# Minibinder replacements against a Pseudomonadota oxidoreductase

The target was an oxidoreductase from Pseudomonadota, possibly a single domain of it.

Target sequence: MALKADATDAAGLTRAINEAADRFGRLDILVNSAGVLAMGPLDQFTLDDFDRTVAVNVRSVFVASQAAARRMVDGGRIINIGSTNAQRMPFAGGAAYAMSKSALVGLVKGLARDLGPRSITVNNVSPGPVDTEMNPEAGDFAAALHGLMAIPRHGKADEIAGMVAYLAGPEAAFVTGADLLIDGGFAA

Starting binder sequence: MSDERIFVVEVPSEDGDIYVLAAPASDPPTASDLSDALAHVVREGDSVRIVDARGEELASDEDIRDVR

A model of the two together, with the target as the first chain:
């Protein structure tokens, strides 16, 4: 099933998650996917872009986690797609983005304390550059990224999905409150 | 059997919409089940598609309902 809500409509996002849980009768795993990326010179970066970045990358993740936790079975999973840019921002123009992804580092620590008694784990999977339509491996910028990495290539979607599957599985029940880098050593 | 785990993905878009996808997954879930963790929104004119990291369609305009 697929539902749409406005990022600034917390009640709408909450209803969407409630409808998903109602449709299937349970909720086991929440993934908060990658957010939006706004970059630009500090003196030209608009407050509209700042507010959108916070609403989408931070506030919506909290709202979705809160709504999901009310419906989630004990032993459930909350997994956020973070970013290596929470740990290292080597490029100009990324202050709001880096701030927004860094907020998730603190968020999972708090949620892990709140939800640990229910055996619900809360973690970030924080990739470096991944080969997607939004971040193609074949551009000039890609070469600059690879120069910063210990493993000088983009990650593959299947590599990230593999870490998410591990965290969602039974063997990861003791992993919680963690920001887990899968970034080819970008932040090392 | 109750072998399925219910997987929900919150997928933001750059225009301020957030999409909620929900589907069953295996227990334990596989990497293939969770490839939607990297889902993103593609706009093509007035059309909206939600795709995985490989560009495979997960939902289109006709599948998406506004919760209001």
């Amino acid at each position: 099933m697929a539902l749409k809500a406005d990022a600034t409509d917390a009640a709408g996002l909450t209803r969407a998650i409630n409808e998903a849980a109602d449709r299937f009768g349970r909720l086991d795993i929440l993934v908060n996917s990658a957010g939006v990326l706004a970059m630009g010179p500090l003196d030209q970066f608009t407050l509209d872009d700042f507010d959108r970045t916070v609403a989408v990358n931070v506030r919506s993740v909290f709202v979705a986690s809160q709504a999901a936790a009310r419906r989630m079975v004990d032993g459930g999973r909350i997994i956020n797609i973070g970013s290596t840019n929470a740990q290292r921002m080597p490029f100009a123009g990324g202050a709001a983005y880096a701030m927004s992804k860094s907020a998730l580092v603190g968020l999972v620590k708090g949620l892990a304390r709140d939800l640990g008694p229910r055996s619900i784990t809360v973690n970030n999977v924080s990739p470096g550059p991944v080969d997607t339509e939004m971040n193609p491996e074949a551009g000039d910028f890609a070469a600059a990224l690879h120069g910063l990495m210990a493993i000088p290539r983009h990650g593959k979607a299947d590599e990230i999905a593999g870490m998410v599957a591990y965290l969602a599985g039974p063997e990861a029940a003791f992993v919680t409150g963690a920001d887990l880098l899968i970034d080819g050593g970008f932040a090392a | 059997m109750s072998d399925e785990r219910i997987f929900v993905v919150e997928v933001p878009s750059e225009d301020g919409d957030i999409y909620v996808l929900a589907a069953p997954a295996s227990d334990p879930p596989t990497a293939s089940d969770l490839s939607d963790a990297l889902a993103h929104v593609v706009r093509e004119g007035d059309s909206v598609r939600i795709v995985d990291a490989r560009g495979e369609e997960l939902a289109s305009d006709e599948d998406i309902r506004d919760v209001r």

Every structure and outcome here was computed, and none was measured.

## The paired strands and their connecting loop

The first candidate carried E14K and I18V, and predicted binding was about the same as for the starting design, which remained the parent. In the binder's loop, Glu14 had rested against target Val36, whereas lysine only grazed the area. On the binder's second strand, Val18 kept the backbone hydrogen bond to target Ala5 but no longer reached Leu13.

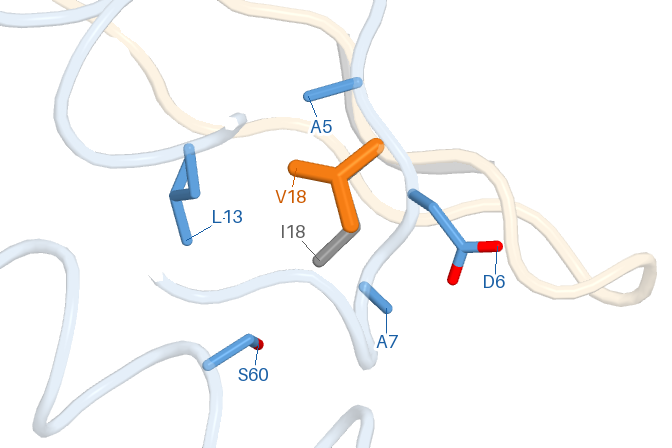
I18V near target Ala5, Ala7 and Leu13, with the old side chain gray, the new one orange and target residues blue. Here and below, any dashes link polar atoms that lie close in one sampled model; the text follows the consensus of the predictions, so the two can differ.

E10N, E14D and I18A together gave a predicted gain and became the parent. On the binder's first strand, Asn10 kept the glutamate's hydrogen bonds, added one to target Asn32 and met Leu13 and Ala64. A neutral amide may suit this partly nonpolar site better than a charge. Binder Asp14 added contact with target Arg52, while Ala18 preserved the isoleucine's contacts. No single replacement could be credited.

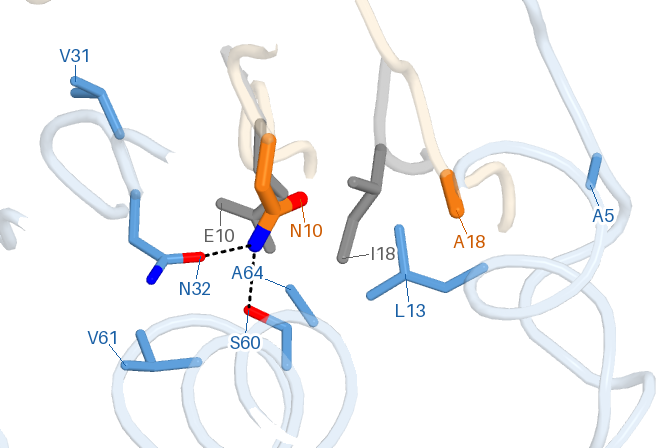
E10N and I18A among target Ala5, Leu13, Asn32, Ser60 and Ala64.

With D14L, L21M and A22V, the modelled interaction got much weaker, and the parent was kept. Binder Leu14 lost target Arg52, and Met21 only skimmed target Ala2, where leucine had sat firmly. Binder Val22 traded side-chain contact with target Met1 for Ala20, and nearby Pro24 lost target Phe24. This end of the strand pairing may have loosened.

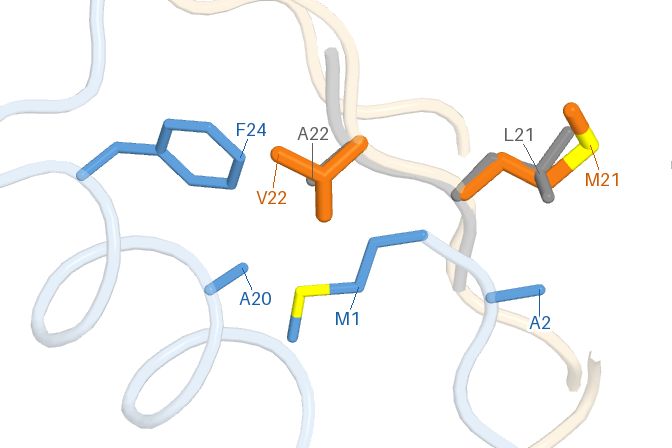
A22V and L21M beside target Met1, Ala2, Ala20 and Phe24.

## The second strand and the flanking contacts

The candidate with D17F and H40R ranked better and was carried forward. Binder Asp17 had touched only target Lys4, whereas phenylalanine lay across Lys4, Ala5 and Asp6, covering more of that strand with no negative charge. On the binder's third strand, His40 had leaned on target Met134, and arginine formed a salt bridge with Glu133. Either replacement could have contributed.

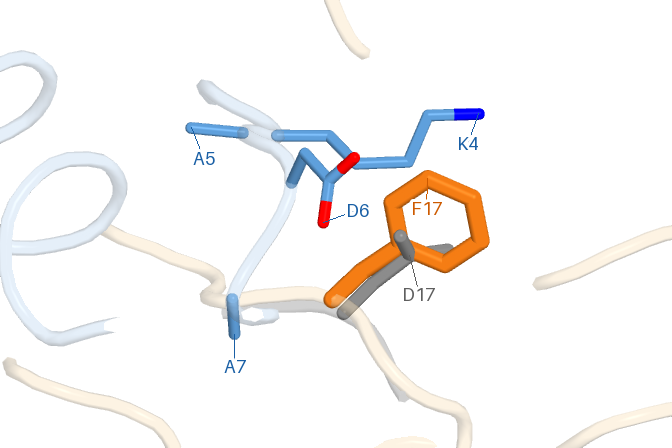
D17F over target Lys4, Ala5 and Asp6.

V9I and R65L left predicted binding essentially unchanged and were not adopted. Binder Ile9 met target Val31 as valine had. In the binder's tail, Leu65 exchanged the salt bridge to target Glu19 for contact with Leu3, keeping the backbone hydrogen bonds to Ala2 and Lys4. The backbone therefore seemed more important here than the charge.

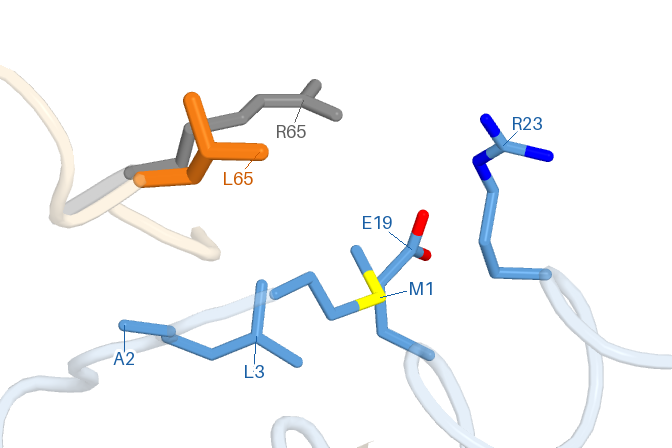
R65L near target Ala2, Leu3 and Glu19.

Predicted binding was weaker with F17D and R40L, so the parent stayed. Binder Asp17 again reached only target Lys4, and Leu40 settled against target Met134 with no way to pair with Glu133. This removed both features gained through D17F and H40R, without showing which mattered more.

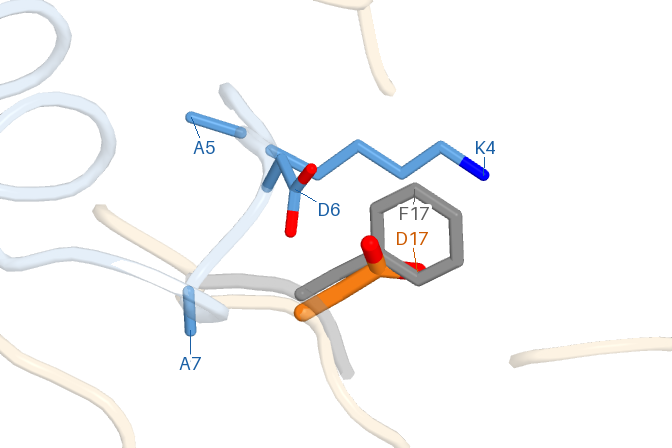
F17D beside target Lys4, Ala5 and Asp6.

## The first strand and the loop after it

N10H with P12L brought a predicted loss and was dropped. Binder His10 touched only target Val31, giving up the asparagine's backbone and side-chain hydrogen bonds. Pro12 had fitted against the target's loop from Ser33 to Gly35, but leucine merely brushed Ser33. Contacts also shifted as far away as binder Arg5, suggesting that the whole strand had moved.

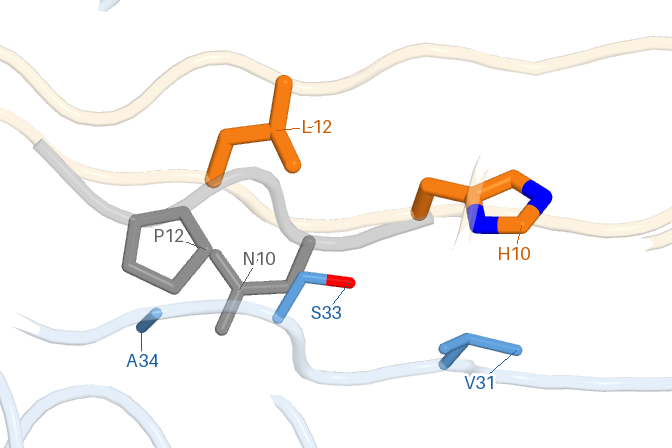
N10H and P12L near target Val31, Ser33 and Ala34, with the old binder laid onto the new pose.

P12W and D14Y ranked far worse than the parent and were discarded. Binder Trp12 left target Ser33 and Gly35 and spread onto Ala7, Val36, Arg52 and Val56. Binder Tyr14 kept the aspartate's partners and added a hydrogen bond to the backbone of target Leu37. The added contacts did not explain the result, though losing proline's rigidity might have unsettled the loop.

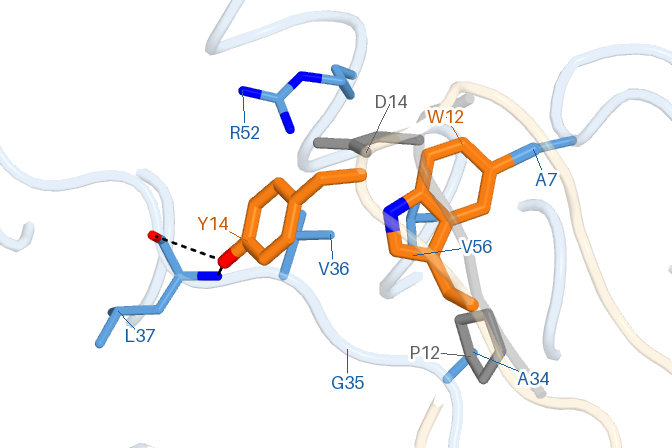
P12W and D14Y around target Ala34, Val36, Leu37, Arg52 and Val56.

## The helix, strands and tail

Y19R, L34R and R68K produced a large predicted loss, and the parent was retained. The candidate could not be placed reliably on the target, so its contacts were unknown. In the parent, Tyr19 lay against target Lys4, the backbone of Arg68 bonded to target Arg15, and Leu34 in the binder's helix covered target Val164 and Ala165. Arginines beside a lysine and on a nonpolar patch were both plausible causes.

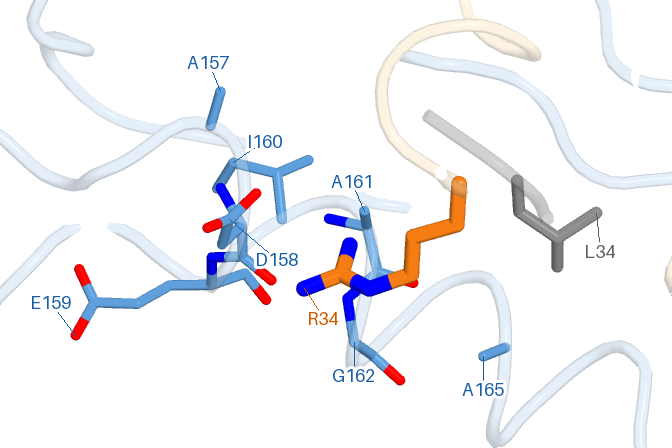
L34R near target Ala161 and Ala165, with the candidate laid onto the parent's pose.

The combination of I6Y, N10D and F17D was predicted to weaken binding greatly and was not kept. Binder Tyr6 reproduced the isoleucine's contacts, including target Phe24 and Arg26. Binder Asp10 stayed paired through its backbone but lost target Leu13, Asn32 and Ala64, perhaps because a carboxylate is costly to bury. Binder Asp17 gained a salt bridge to target Lys4 while losing Ala5 and Asp6.

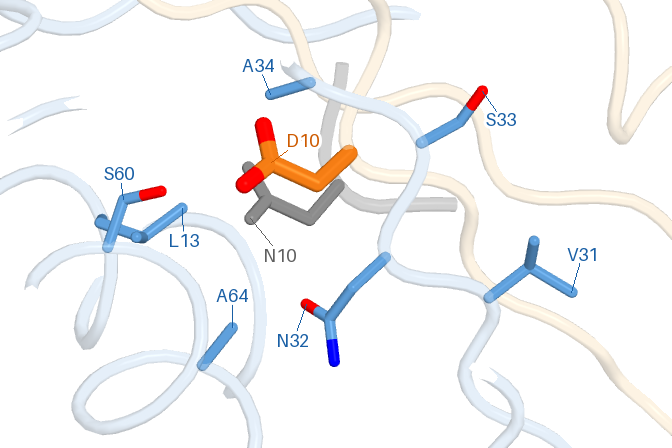
N10D among target Leu13, Asn32, Ala34 and Ala64.

E4Q, D14A and R65Q made no clear difference to the modelled interaction, and the parent stood. Binder position 4 hardly reached the target either way, and Ala14 still touched target Arg52, though not Val36. Binder Gln65 kept its backbone bonds without the salt bridge to target Glu19, again suggesting that this charge pair was dispensable.

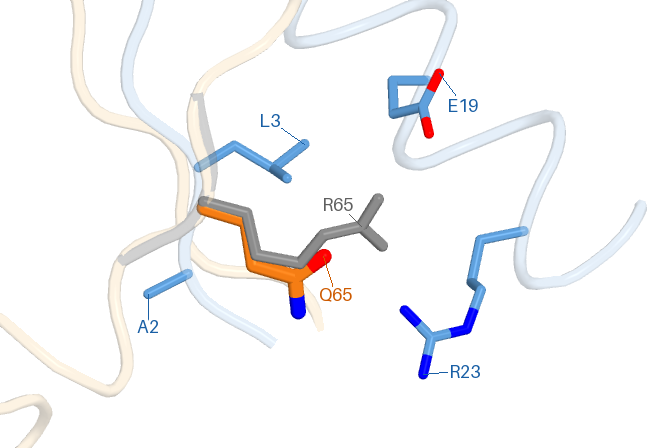
R65Q near target Ala2, Leu3 and Glu19.

Predicted binding was much weaker with Y19W and R40K, which were set aside. Binder Trp19 met target Lys4 just as tyrosine had. Lys40 kept the binder's positive charge but lost the bridge to target Glu133, only grazing Thr132 and Met134. Arginine's reach and forked tip may matter, although these contacts hardly accounted for so large a loss.

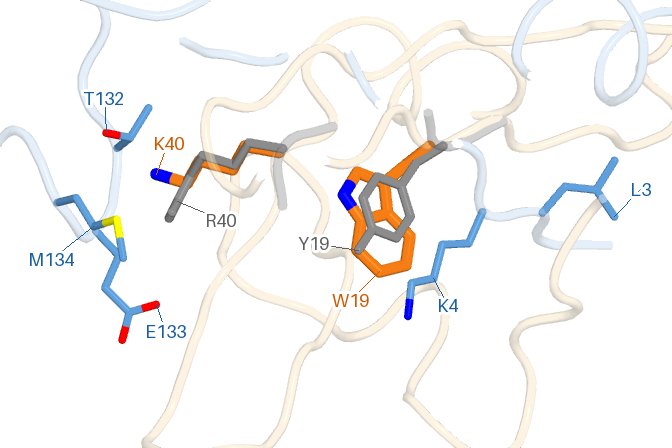
Y19W and R40K with target Lys4, Thr132, Glu133 and Met134.

The candidate carrying E4K, D14N and F17L ranked worse and did not displace the parent. Binder Lys4 remained peripheral, and Asn14 lost target Arg52. Binder Leu17 made only faint contact with the target stretch from Lys4 to Ala7, suggesting that the flat phenyl ring offered something beyond nonpolar character.

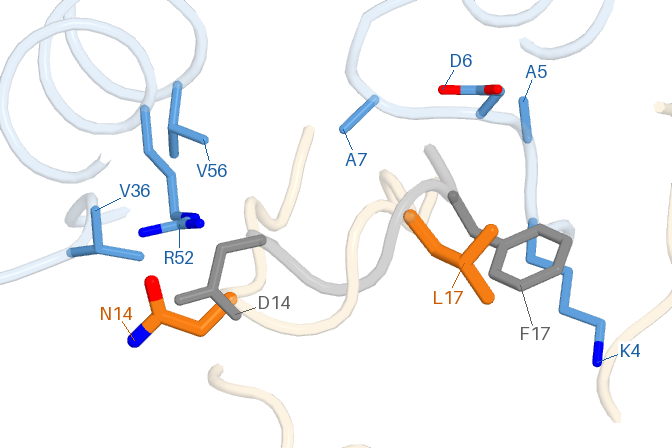
F17L and D14N near target Lys4, Ala5, Asp6, Val36 and Arg52.

## Around the target's helix at Ala157 to Ala168

R5A, L34S and R40Y led to a large predicted loss and went no further. Binder Ala5 lost contact with target Ile29 and the hydrogen bond to the Ala168 backbone. Small, polar Ser34 uncovered target Val164, and Tyr40 had no bridge to target Glu133. Binder Pro29, Ala31 and Ala37 also lost contacts along the target helix, as though that side had lifted away.

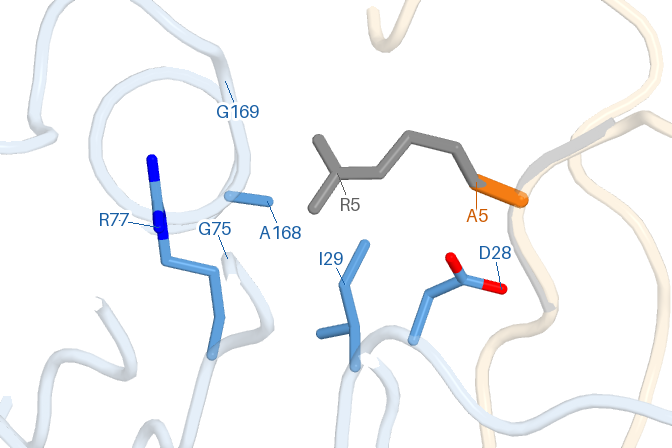
R5A near target Asp28, Ile29, Arg77 and Ala168.

The modelled interaction got weaker with A53K and R54Y, leaving the parent in place. In this binder loop, Arg54 had formed a salt bridge with target Asp158. Lys53 took over that bridge from a previously marginal position, while Tyr54 hydrogen-bonded to Asp158, and both touched target Ala157. These contacts offered no clear reason for the loss.

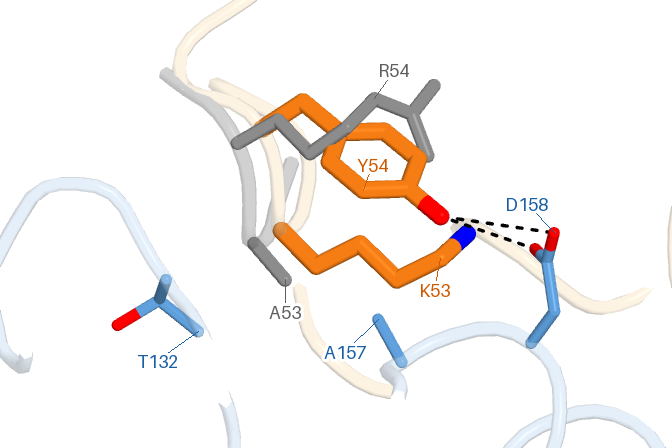
A53K and R54Y beside target Ala157 and Asp158.

V20S plus L38F was predicted to weaken binding and was rejected. Binder Ser20 kept its backbone bond to target Leu3 but lost the valine's nonpolar contact with Ala16. In the loop after the binder's helix, Phe38 still met target Ile81 and Ile160 but swapped Ala157 for Pro127. Either the lost contact or the bulkier ring could have been responsible.

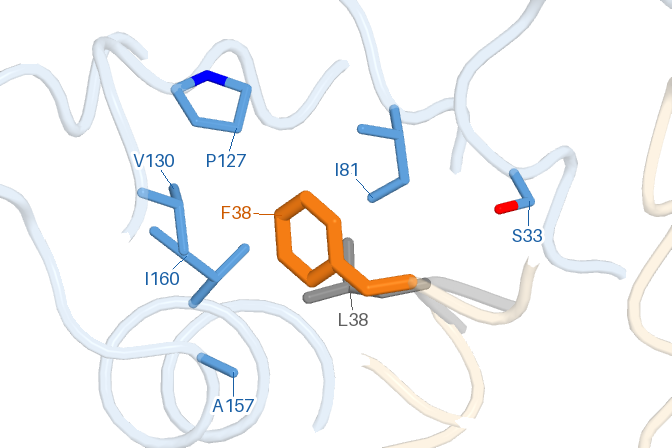
L38F among target Ile81, Pro127, Ala157 and Ile160.

## The strands and their neighbours

Predicted binding was stronger with F7I and A23R, and this candidate became the parent. On the binder's first strand, Phe7 had touched target Ile29 and Val31, while isoleucine touched only Ile29. Binder position 23 was only lightly in contact with target Phe24 before and after. The contacts did not explain the gain, although isoleucine's preference for strands may have helped.

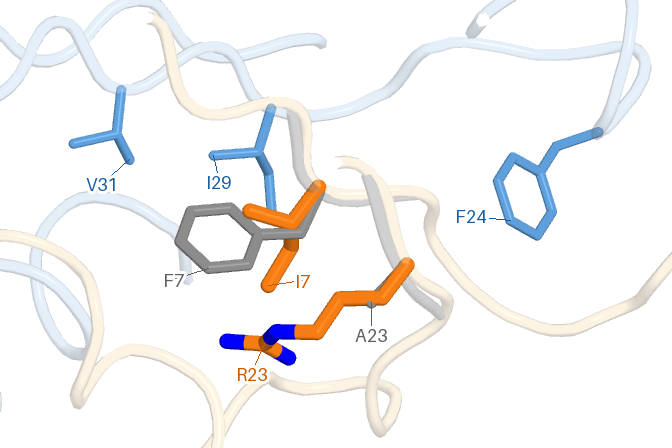
F7I and A23R near target Phe24, Ile29 and Val31.

N10M, A31L and I50T ranked worse and were not taken up. Binder Met10 reached target Ser60 and Val61 but lost Leu13 and the hydrogen bond to Asn32. In the binder's helix, Leu31 met target Asp158 and Gly162 instead of Ala161, perhaps lacking room where alanine had fitted. Binder Thr50 lost an already faint contact with target Ala2.

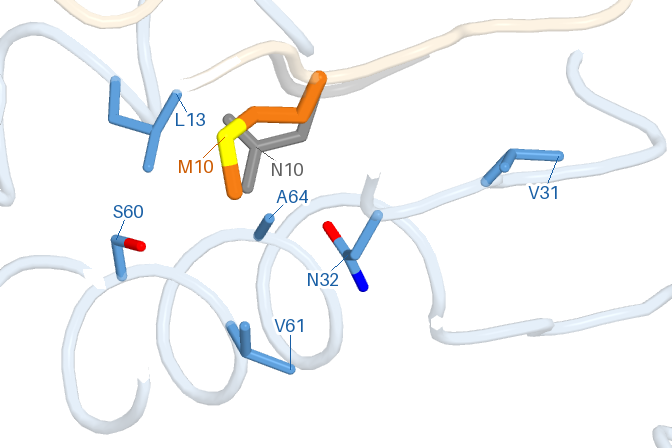
N10M among target Leu13, Asn32, Ser60, Val61 and Ala64.

## The resulting design

The best design overall carried F7I, E10N, E14D, D17F, I18A, A23R and H40R. It ranked far better than the start, with a confidently predicted interface.

Final binder sequence: MSDERIIVVNVPSDDGFAYVLARPASDPPTASDLSDALARVVREGDSVRIVDARGEELASDEDIRDVR

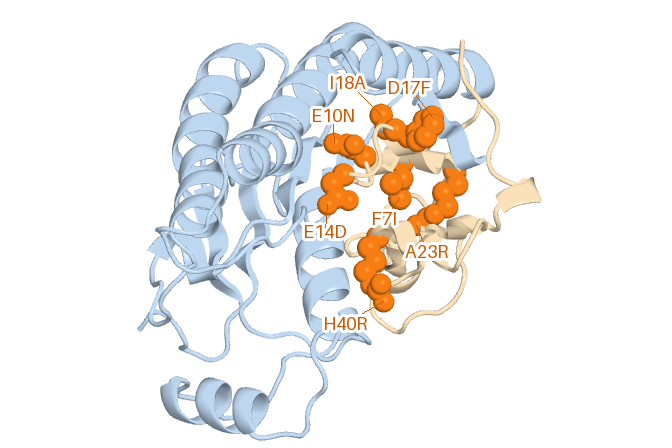
The whole final complex, with the target pale blue, the binder pale orange and side chains that differ from the start as orange spheres.

## What the target wants from a binder

The predictions favored a binder anchored by backbone pairing. Its positions 6 to 10 ran along target Asp28 to Ser33, while its second strand and tail paired with the target's opening residues. Because replacements came in groups, the side-chain preferences are inferences.

At binder position 10, the models favored asparagine, which hydrogen-bonded to target Asn32 while fitting against Leu13 and Ala64. They also favored rigid Pro12, flat aromatic Phe17 over target Lys4 and Ala5, and Arg40 reaching target Glu133. Nonpolar Val20, Leu34 and Leu38, with a small Ala31, suited the target's helical surfaces. Ile7 and Arg23 came with a predicted gain whose source remained unclear. Binder positions 4 and 65 looked tolerant, and position 14 accepted aspartate, alanine or lysine.

The predictions argued against bulky residues at binder positions 12 and 14, histidine, aspartate or methionine at 10, polar or charged residues at 34, and giving up Phe17 or Arg40. Extra contacts alone did not ensure stronger predicted binding.